Student: A lysine stands out on this target, a positive charge among leucine, valine and phenylalanine side chains. The protein is an HTH marR-type domain-containing protein from Sphingomonadales, paired with a 70-residue minibinder.

Target: MQIGHTSTLAPDHEPGDRLGVMSLDPPSLPAEQSSPEPLAFEGEVALLVDLLKLGTFIGTPMREGVAEPLGLTPTDLRIILALGGEGELAGHDLSEIMGVPPMNVSRALAVLAERGLVEPGRNRSNRRRKPVRLTAAGEALFAQTVPAMERVGANLFKGVSQRDRDAFRRVAAAVLARIGIWGG

Starting binder: NPHDFLIYLLKLEIKLLKKKLAASSSKKKRALYRAAIAKAKRDLGMFFREETVWLIENGIDPSLYEARRR

Here is the predicted structure of the unmutated complex.
């Protein structure tokens, strides 16, 4: 990562040598409004770091507040949530959604099948697709994840106003849309 | 590993905050920088915990990653 070379004291300023206009143009301060705290990163880089932190650190409350109380590993929970939300998915769809190697998904699906939580889907013989779905027991377990996630969410957003929650959802939607068109 | 960028950004954050602390004579700013460094070190510790969980879930021996935890 090559950040420090240009992020030193240089980057925060210096459009402003167009002194032919002797207006004290205040708009040359975009970098100064990033945060009231003395942060190492400012502007959009700070936002990227925040996204990376949120994506990484959410693992603890999801593991401890949702997966473990239900007897699930984090991988098992992700599969249960994906199937509960999407219905039937092939293993490669799960691998792509979860960002893990196909072998890891196959291993987790085999364990969940042994536990009676997943089964082959109803899709006809699709040669490269072997869809999986939740069994009735898997659906019951998925239903139990909902109140667990509600408790985790209530804890994490305690003290966050509805206005800020709504703003968070708008920003997340905007950024996800930009990610969706990344690279074409 | 989907978190490869974060560890280096956290380490860089600590380094930059230490430079700001060393350059500051303001009692208020020095206290803020010290608090920010402490928070960044806690974040790094949380990252190592989540990384270990992820490595175990994916069948990777966590000891292979000990050097980056210095």

How do they meet?

Tutor: That lysine is the target's Lys53, which forms salt bridges with Glu13 on the binder's first helix and Asp43 on its second. The first helix also covers the target's Phe41 and Leu52, while the second runs past its Phe57 and Arg63 to Thr75. All these structures and binding effects are model predictions, and experiments might disagree.

Student: Is the binder variant with Leu9Met and Glu57Trp worth synthesizing for tighter binding?

Tutor: No, it is predicted to bind worse. In the starting design, our baseline, Leu9 rests against the target's Phe41 and Val49, and Glu57 hydrogen-bonds to its Thr75. Tryptophan may forfeit that bond, but the variant has no reliable placement, and either replacement could be responsible.

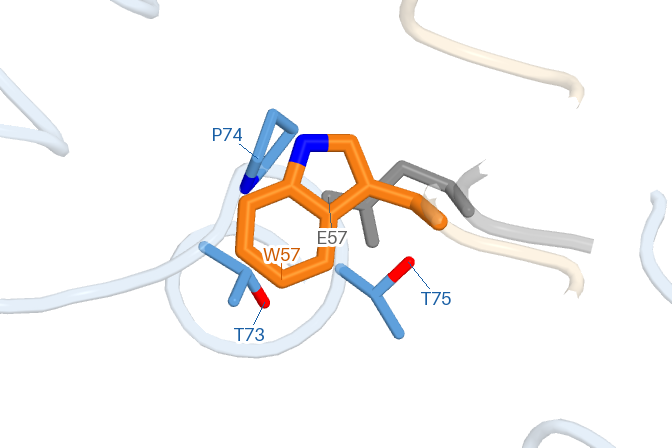
Glu57Trp overlaid on the baseline pose, with the old side chain gray, the new one orange and target Thr73, Pro74 and Thr75 blue. Throughout, dashed lines are the polar contacts of just the one model drawn; the description keeps to bonds found in a majority of the models.

Student: How would you classify Glu13Phe with Leu17Ile?

Tutor: Affinity-reducing, by prediction. Phenylalanine cannot reproduce Glu13's salt bridge to target Lys53, a plausible cost, while Leu17 only grazes the target's loop around Leu39. Where the new side chains settle is uncertain.

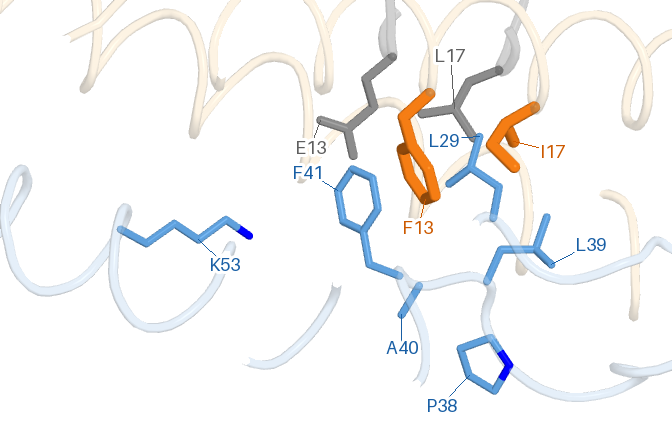
Glu13Phe and Leu17Ile with target residues including Leu39, Ala40, Phe41 and Lys53.

Student: With His3Phe and Phe47Thr, is binding tightened or loosened?

Tutor: Tightened, in the model, so this becomes the baseline. Phe3 lies against target Thr56 as histidine did, and binder position 47 stays at the fringe of the interface. The binder shifts and loses some contacts, including Glu13's salt bridge to target Lys53, so the contacts do not explain the gain.

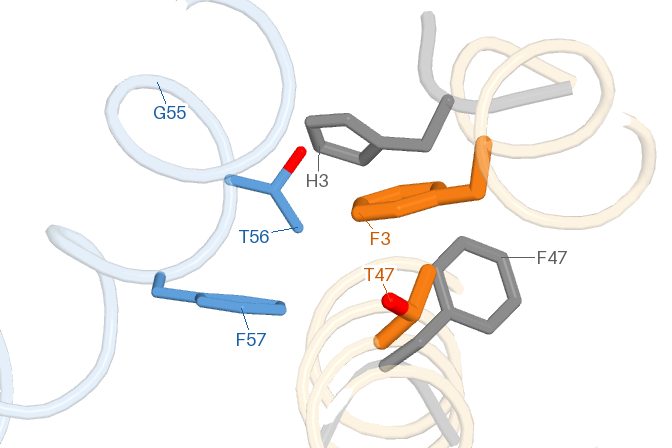
His3Phe and Phe47Thr beside target Gly55, Thr56 and Phe57.

Student: How do you rate Leu32Trp with Thr47Trp for affinity?

Tutor: Strongly negative, as computed. Both positions lie on the second helix and only skim the target in the baseline. Two bulky indole rings may be hard to accommodate, although no dependable pose emerges to confirm that.

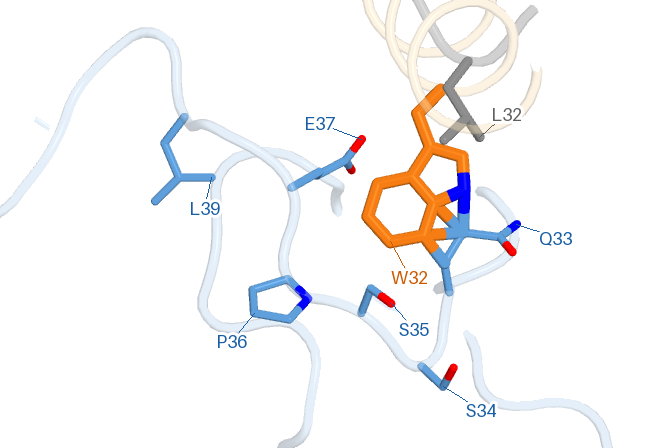
Leu32Trp near target Gln33 through Glu37, and Leu39.

Student: Would Leu9Lys with Asp43Lys hold the target more firmly?

Tutor: No, a far weaker hold is predicted, with no convincing arrangement of the complex. In the baseline, Leu9 touches target Phe41 and Asp43 pairs with target Lys53. The lysines would presumably put a charge on a hydrophobic patch and turn an attraction into repulsion.

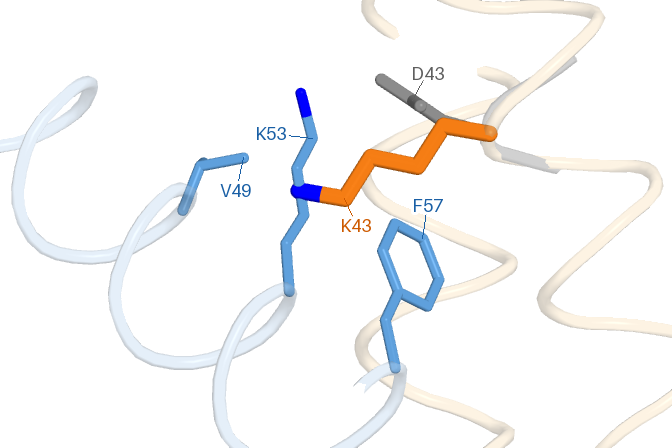
Asp43Lys overlaid on the baseline pose, with target Val49, Lys53 and Phe57.

Student: Is Glu13Lys with Asp43Leu worth making?

Tutor: No, expect weaker binding. Lys13 leaves the target's Ala40 and Phe41 for its Leu39 and a salt bridge with its Glu37. Leu43 still meets target Phe57 but cannot pair with Lys53. As the binder moves, Leu6 loses target Leu52 and Leu12 loses target Phe41. The new bridge apparently cannot cover these losses.

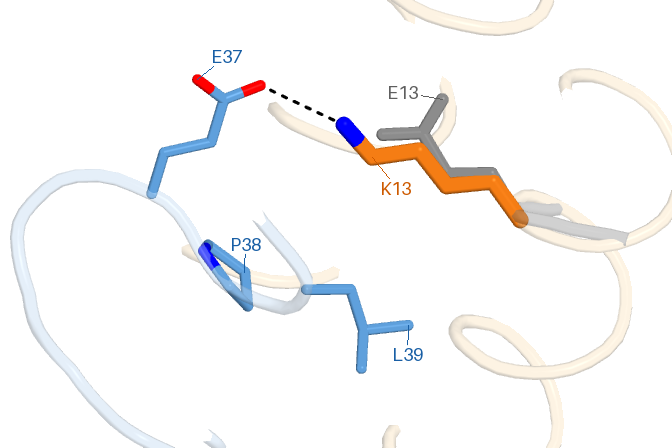
Glu13Lys near target Glu37, Pro38 and Leu39, with the old binder overlaid on the new pose.

Student: Is Leu6Thr with Ala36Tyr enhancing, reducing or neutral?

Tutor: Sharply affinity-reducing, the model suggests. Leu6, on the first helix, nestles among the target's Leu52, Lys53 and Thr56, whereas the smaller threonine reaches only Thr56, hydrogen-bonding to it. Tyr36 gains contact with target Leu39 and Glu13 regains its salt bridge, but the lost hydrophobic packing probably matters more.

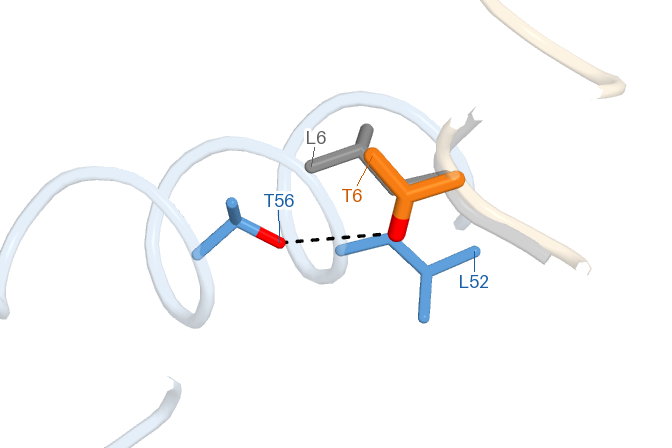
Leu6Thr near target Leu52 and Thr56, with the old binder overlaid on the new pose.

Student: Do Phe3Trp and Glu57Leu tighten or loosen binding?

Tutor: They are predicted to loosen it greatly, leaving the pose unresolved. Leucine's side chain cannot make Glu57's hydrogen bond to target Thr75, and tryptophan needs more room than Phe3 beside target Thr56. Either could hurt.

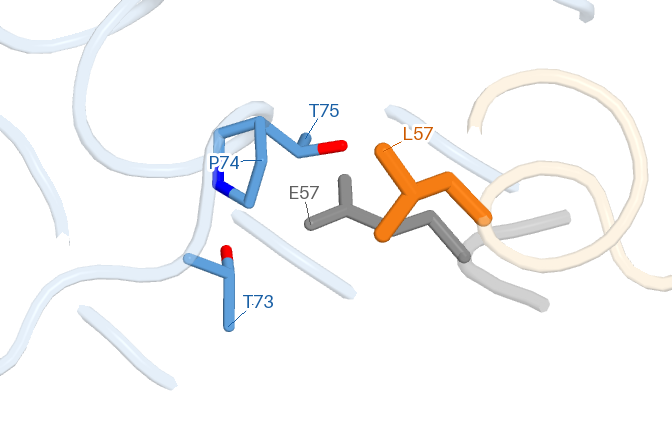
Glu57Leu beside target Thr73, Pro74 and Thr75.

Student: Is Leu32Arg with Val53Glu positive, negative or null?

Tutor: Null for predicted affinity, so the baseline stays. Arg32 leans on target Leu39, which leucine only brushed. Glu53 lies against target Arg63 as valine did, with no salt bridge. Opposite charges can be neighbors without pairing.

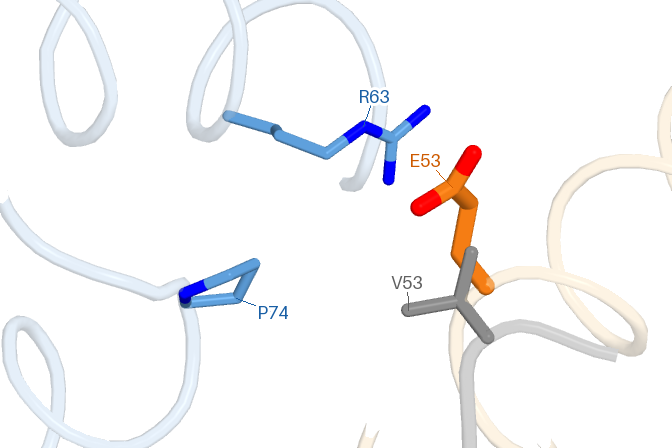
Val53Glu with target Arg63 and Pro74.

Student: Would Lys20Arg with Asp43Lys give a firmer grip?

Tutor: No, the modelled grip is much weaker, and the binder cannot be placed with confidence. Arginine preserves the charge of Lys20, which hardly reaches target Pro38. The likelier culprit is the charge reversal facing target Lys53, shared with an earlier poor variant, though not tested alone.

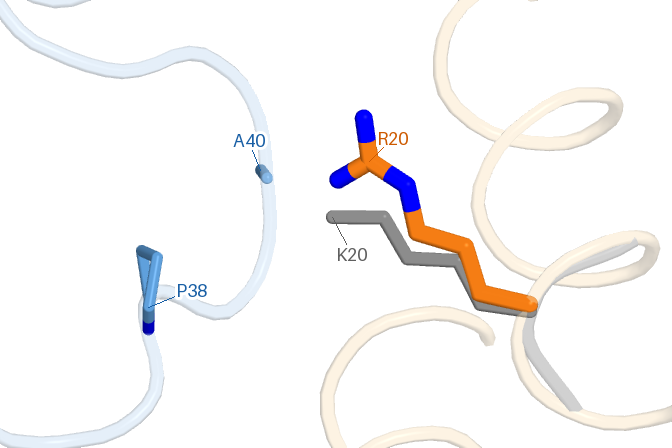
Lys20Arg overlaid on the baseline pose, near target Pro38 and Ala40.

Student: Does Leu17Phe with Tyr33Arg merit synthesis?

Tutor: No, it is expected to bind far worse. Leu17 sits against target Leu39, and Tyr33 touches and hydrogen-bonds to target Glu37. Arginine might seem a good partner for that glutamate, but no trustworthy pose results. Perhaps the pair disturbs the fit against this stretch of the target.

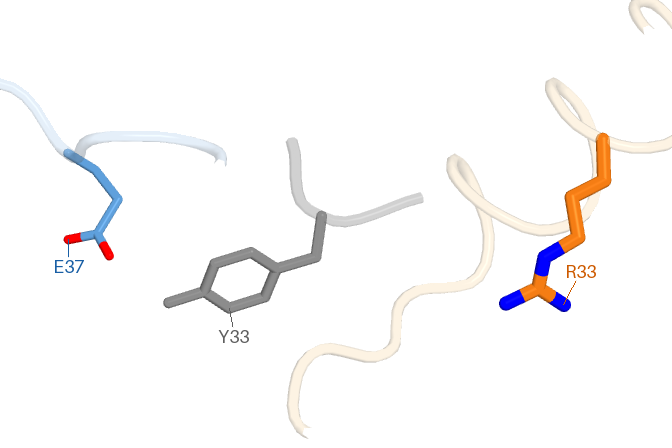
Tyr33Arg overlaid on the baseline pose, beside target Glu37.

Student: Which class does Lys29Thr with Met46Gln fall into?

Tutor: Neutral, by prediction, so neither is kept. Binder position 29 gives up a marginal contact with target Glu37. Gln46 retains methionine's packing against target Phe57 and adds a hydrogen bond to target Thr60, while the shifted binder gains loop contacts. These additions bring no evident benefit.

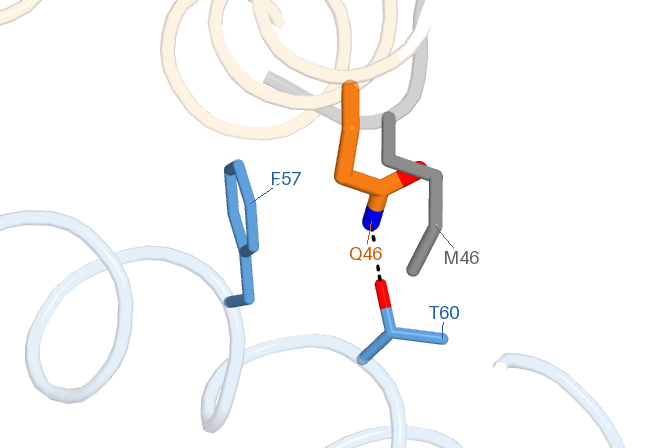
Met46Gln with target Phe57 and Thr60.

Student: With Leu6Glu and Leu12Ile, is binding tighter or looser?

Tutor: Much looser, as modelled. Ile12 keeps leucine's contact with target Phe41. Glu6 still touches the target's Leu52 and Thr56, hydrogen-bonding to the latter, but loses its contact with target Lys53 despite the opposite charge. Partly burying a carboxylate probably costs more than that bond returns.

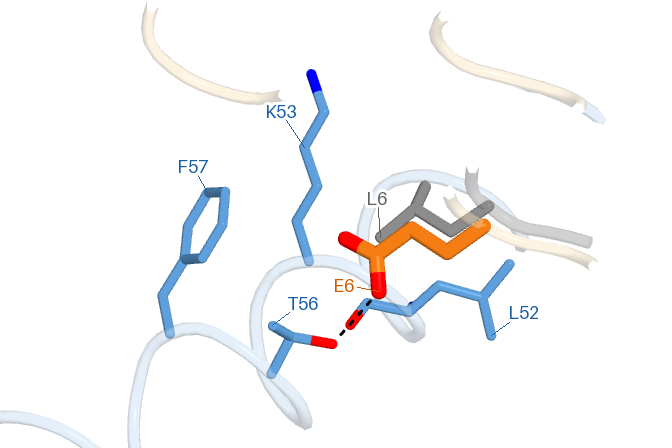
Leu6Glu among target Leu52, Lys53, Thr56 and Phe57.

Student: How does Leu16Ile alone rate?

Tutor: Positive for computed affinity, and it joins the baseline. Leu16, on the first helix, scarcely reaches target Phe41, whereas Ile16 settles against target Ala40. The binder shifts, and its Lys20 hydrogen-bonds to the backbone of target Leu39. Branching nearer the main chain may suit this loop better.

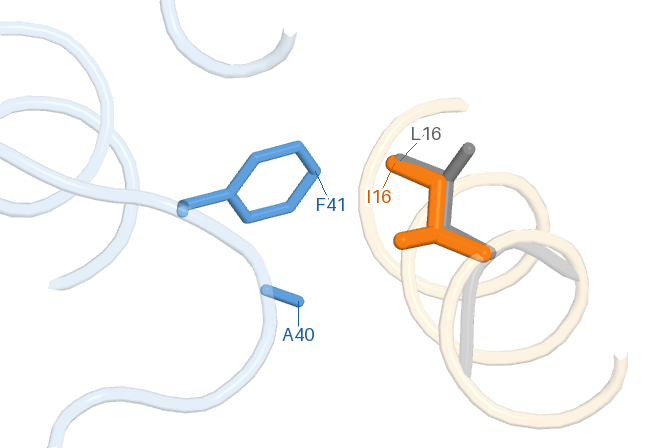
Leu16Ile near target Ala40 and Phe41, with the old binder overlaid on the new pose.

Student: Would the binder hold on more firmly with Phe5Asp and Glu57Asp?

Tutor: Yes, more firmly by prediction, and both carry forward. Binder position 5 remains peripheral, near target Leu52. Asp57 keeps glutamate's contacts with the target's Pro74 and Thr75, adding hydrogen bonds to its Thr73 and the Thr75 backbone. The shorter carboxylate seems well placed at the start of that target helix, though Phe5Asp may contribute too.

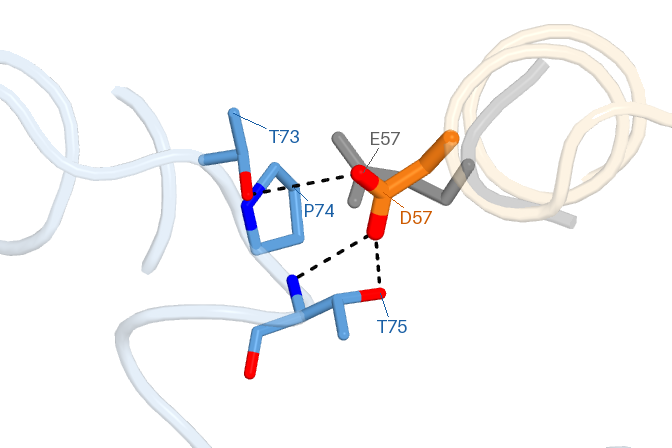
Glu57Asp near target Thr73, Pro74 and Thr75, with the old binder overlaid on the new pose.

Student: Is Lys20Gly with Leu32Phe worth synthesizing?

Tutor: No, its predicted binding is worse. Phe32 makes fuller contact with target Leu39, but Gly20 loses lysine's hydrogen bond to that residue's backbone, and the binder's Leu17 and Tyr33 lose packing on the same loop. Glycine may also destabilize the first helix.

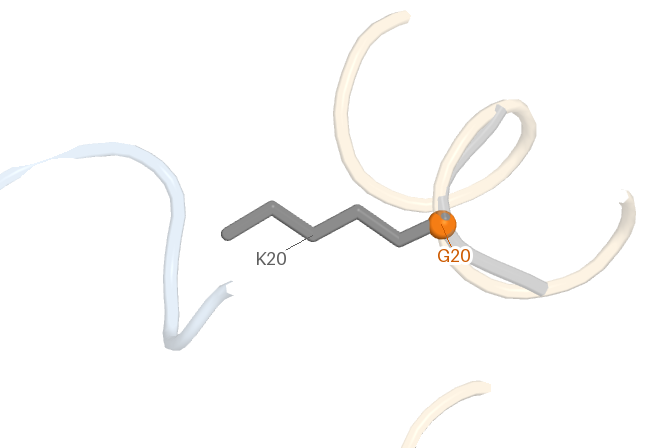
Lys20Gly with the old binder overlaid on the new pose and no target residue close enough to draw.

Student: Which design ranks best overall?

Tutor: The one carrying His3Phe, Phe5Asp, Leu16Ile, Phe47Thr and Glu57Asp. It is predicted to bind far better than the start, with a confidently modelled interface.

Final binder: NPFDDLIYLLKLEIKILKKKLAASSSKKKRALYRAAIAKAKRDLGMTFREETVWLIDNGIDPSLYEARRR

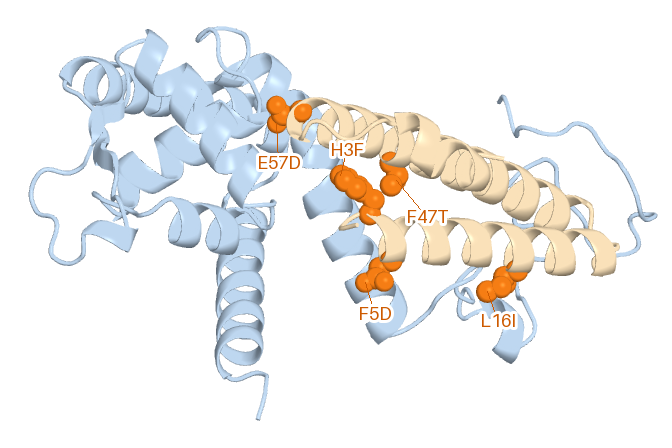
The final complex, with the target pale blue, the binder pale orange and side chains that differ from the start as orange spheres.

Student: So what does this target want from a binder?

Tutor: The predictions favor a largely hydrophobic face on the first helix: Phe3 on target Thr56, Leu6 against target Leu52 and Lys53, Leu9 and Leu12 on target Phe41, and Ile16 and Leu17 by target Ala40. Lys20 adds a hydrogen bond to that loop's backbone.

On the second helix they favor well-placed carboxylates: Asp43 facing target Lys53, and Asp57 at target Thr73 and Thr75. Glu50 also bonds to the target's Thr60 and Arg63, though no variant tests it. Binder positions 46 and 53 appear to tolerate polar side chains.

Only Leu16Ile is tested alone, so the other preferences are inferences. With that caution, the predictions argue against polar residues at binder position 6, lysine at 9, glycine at 20, lysine or leucine at 43, and large hydrophobic side chains at 57.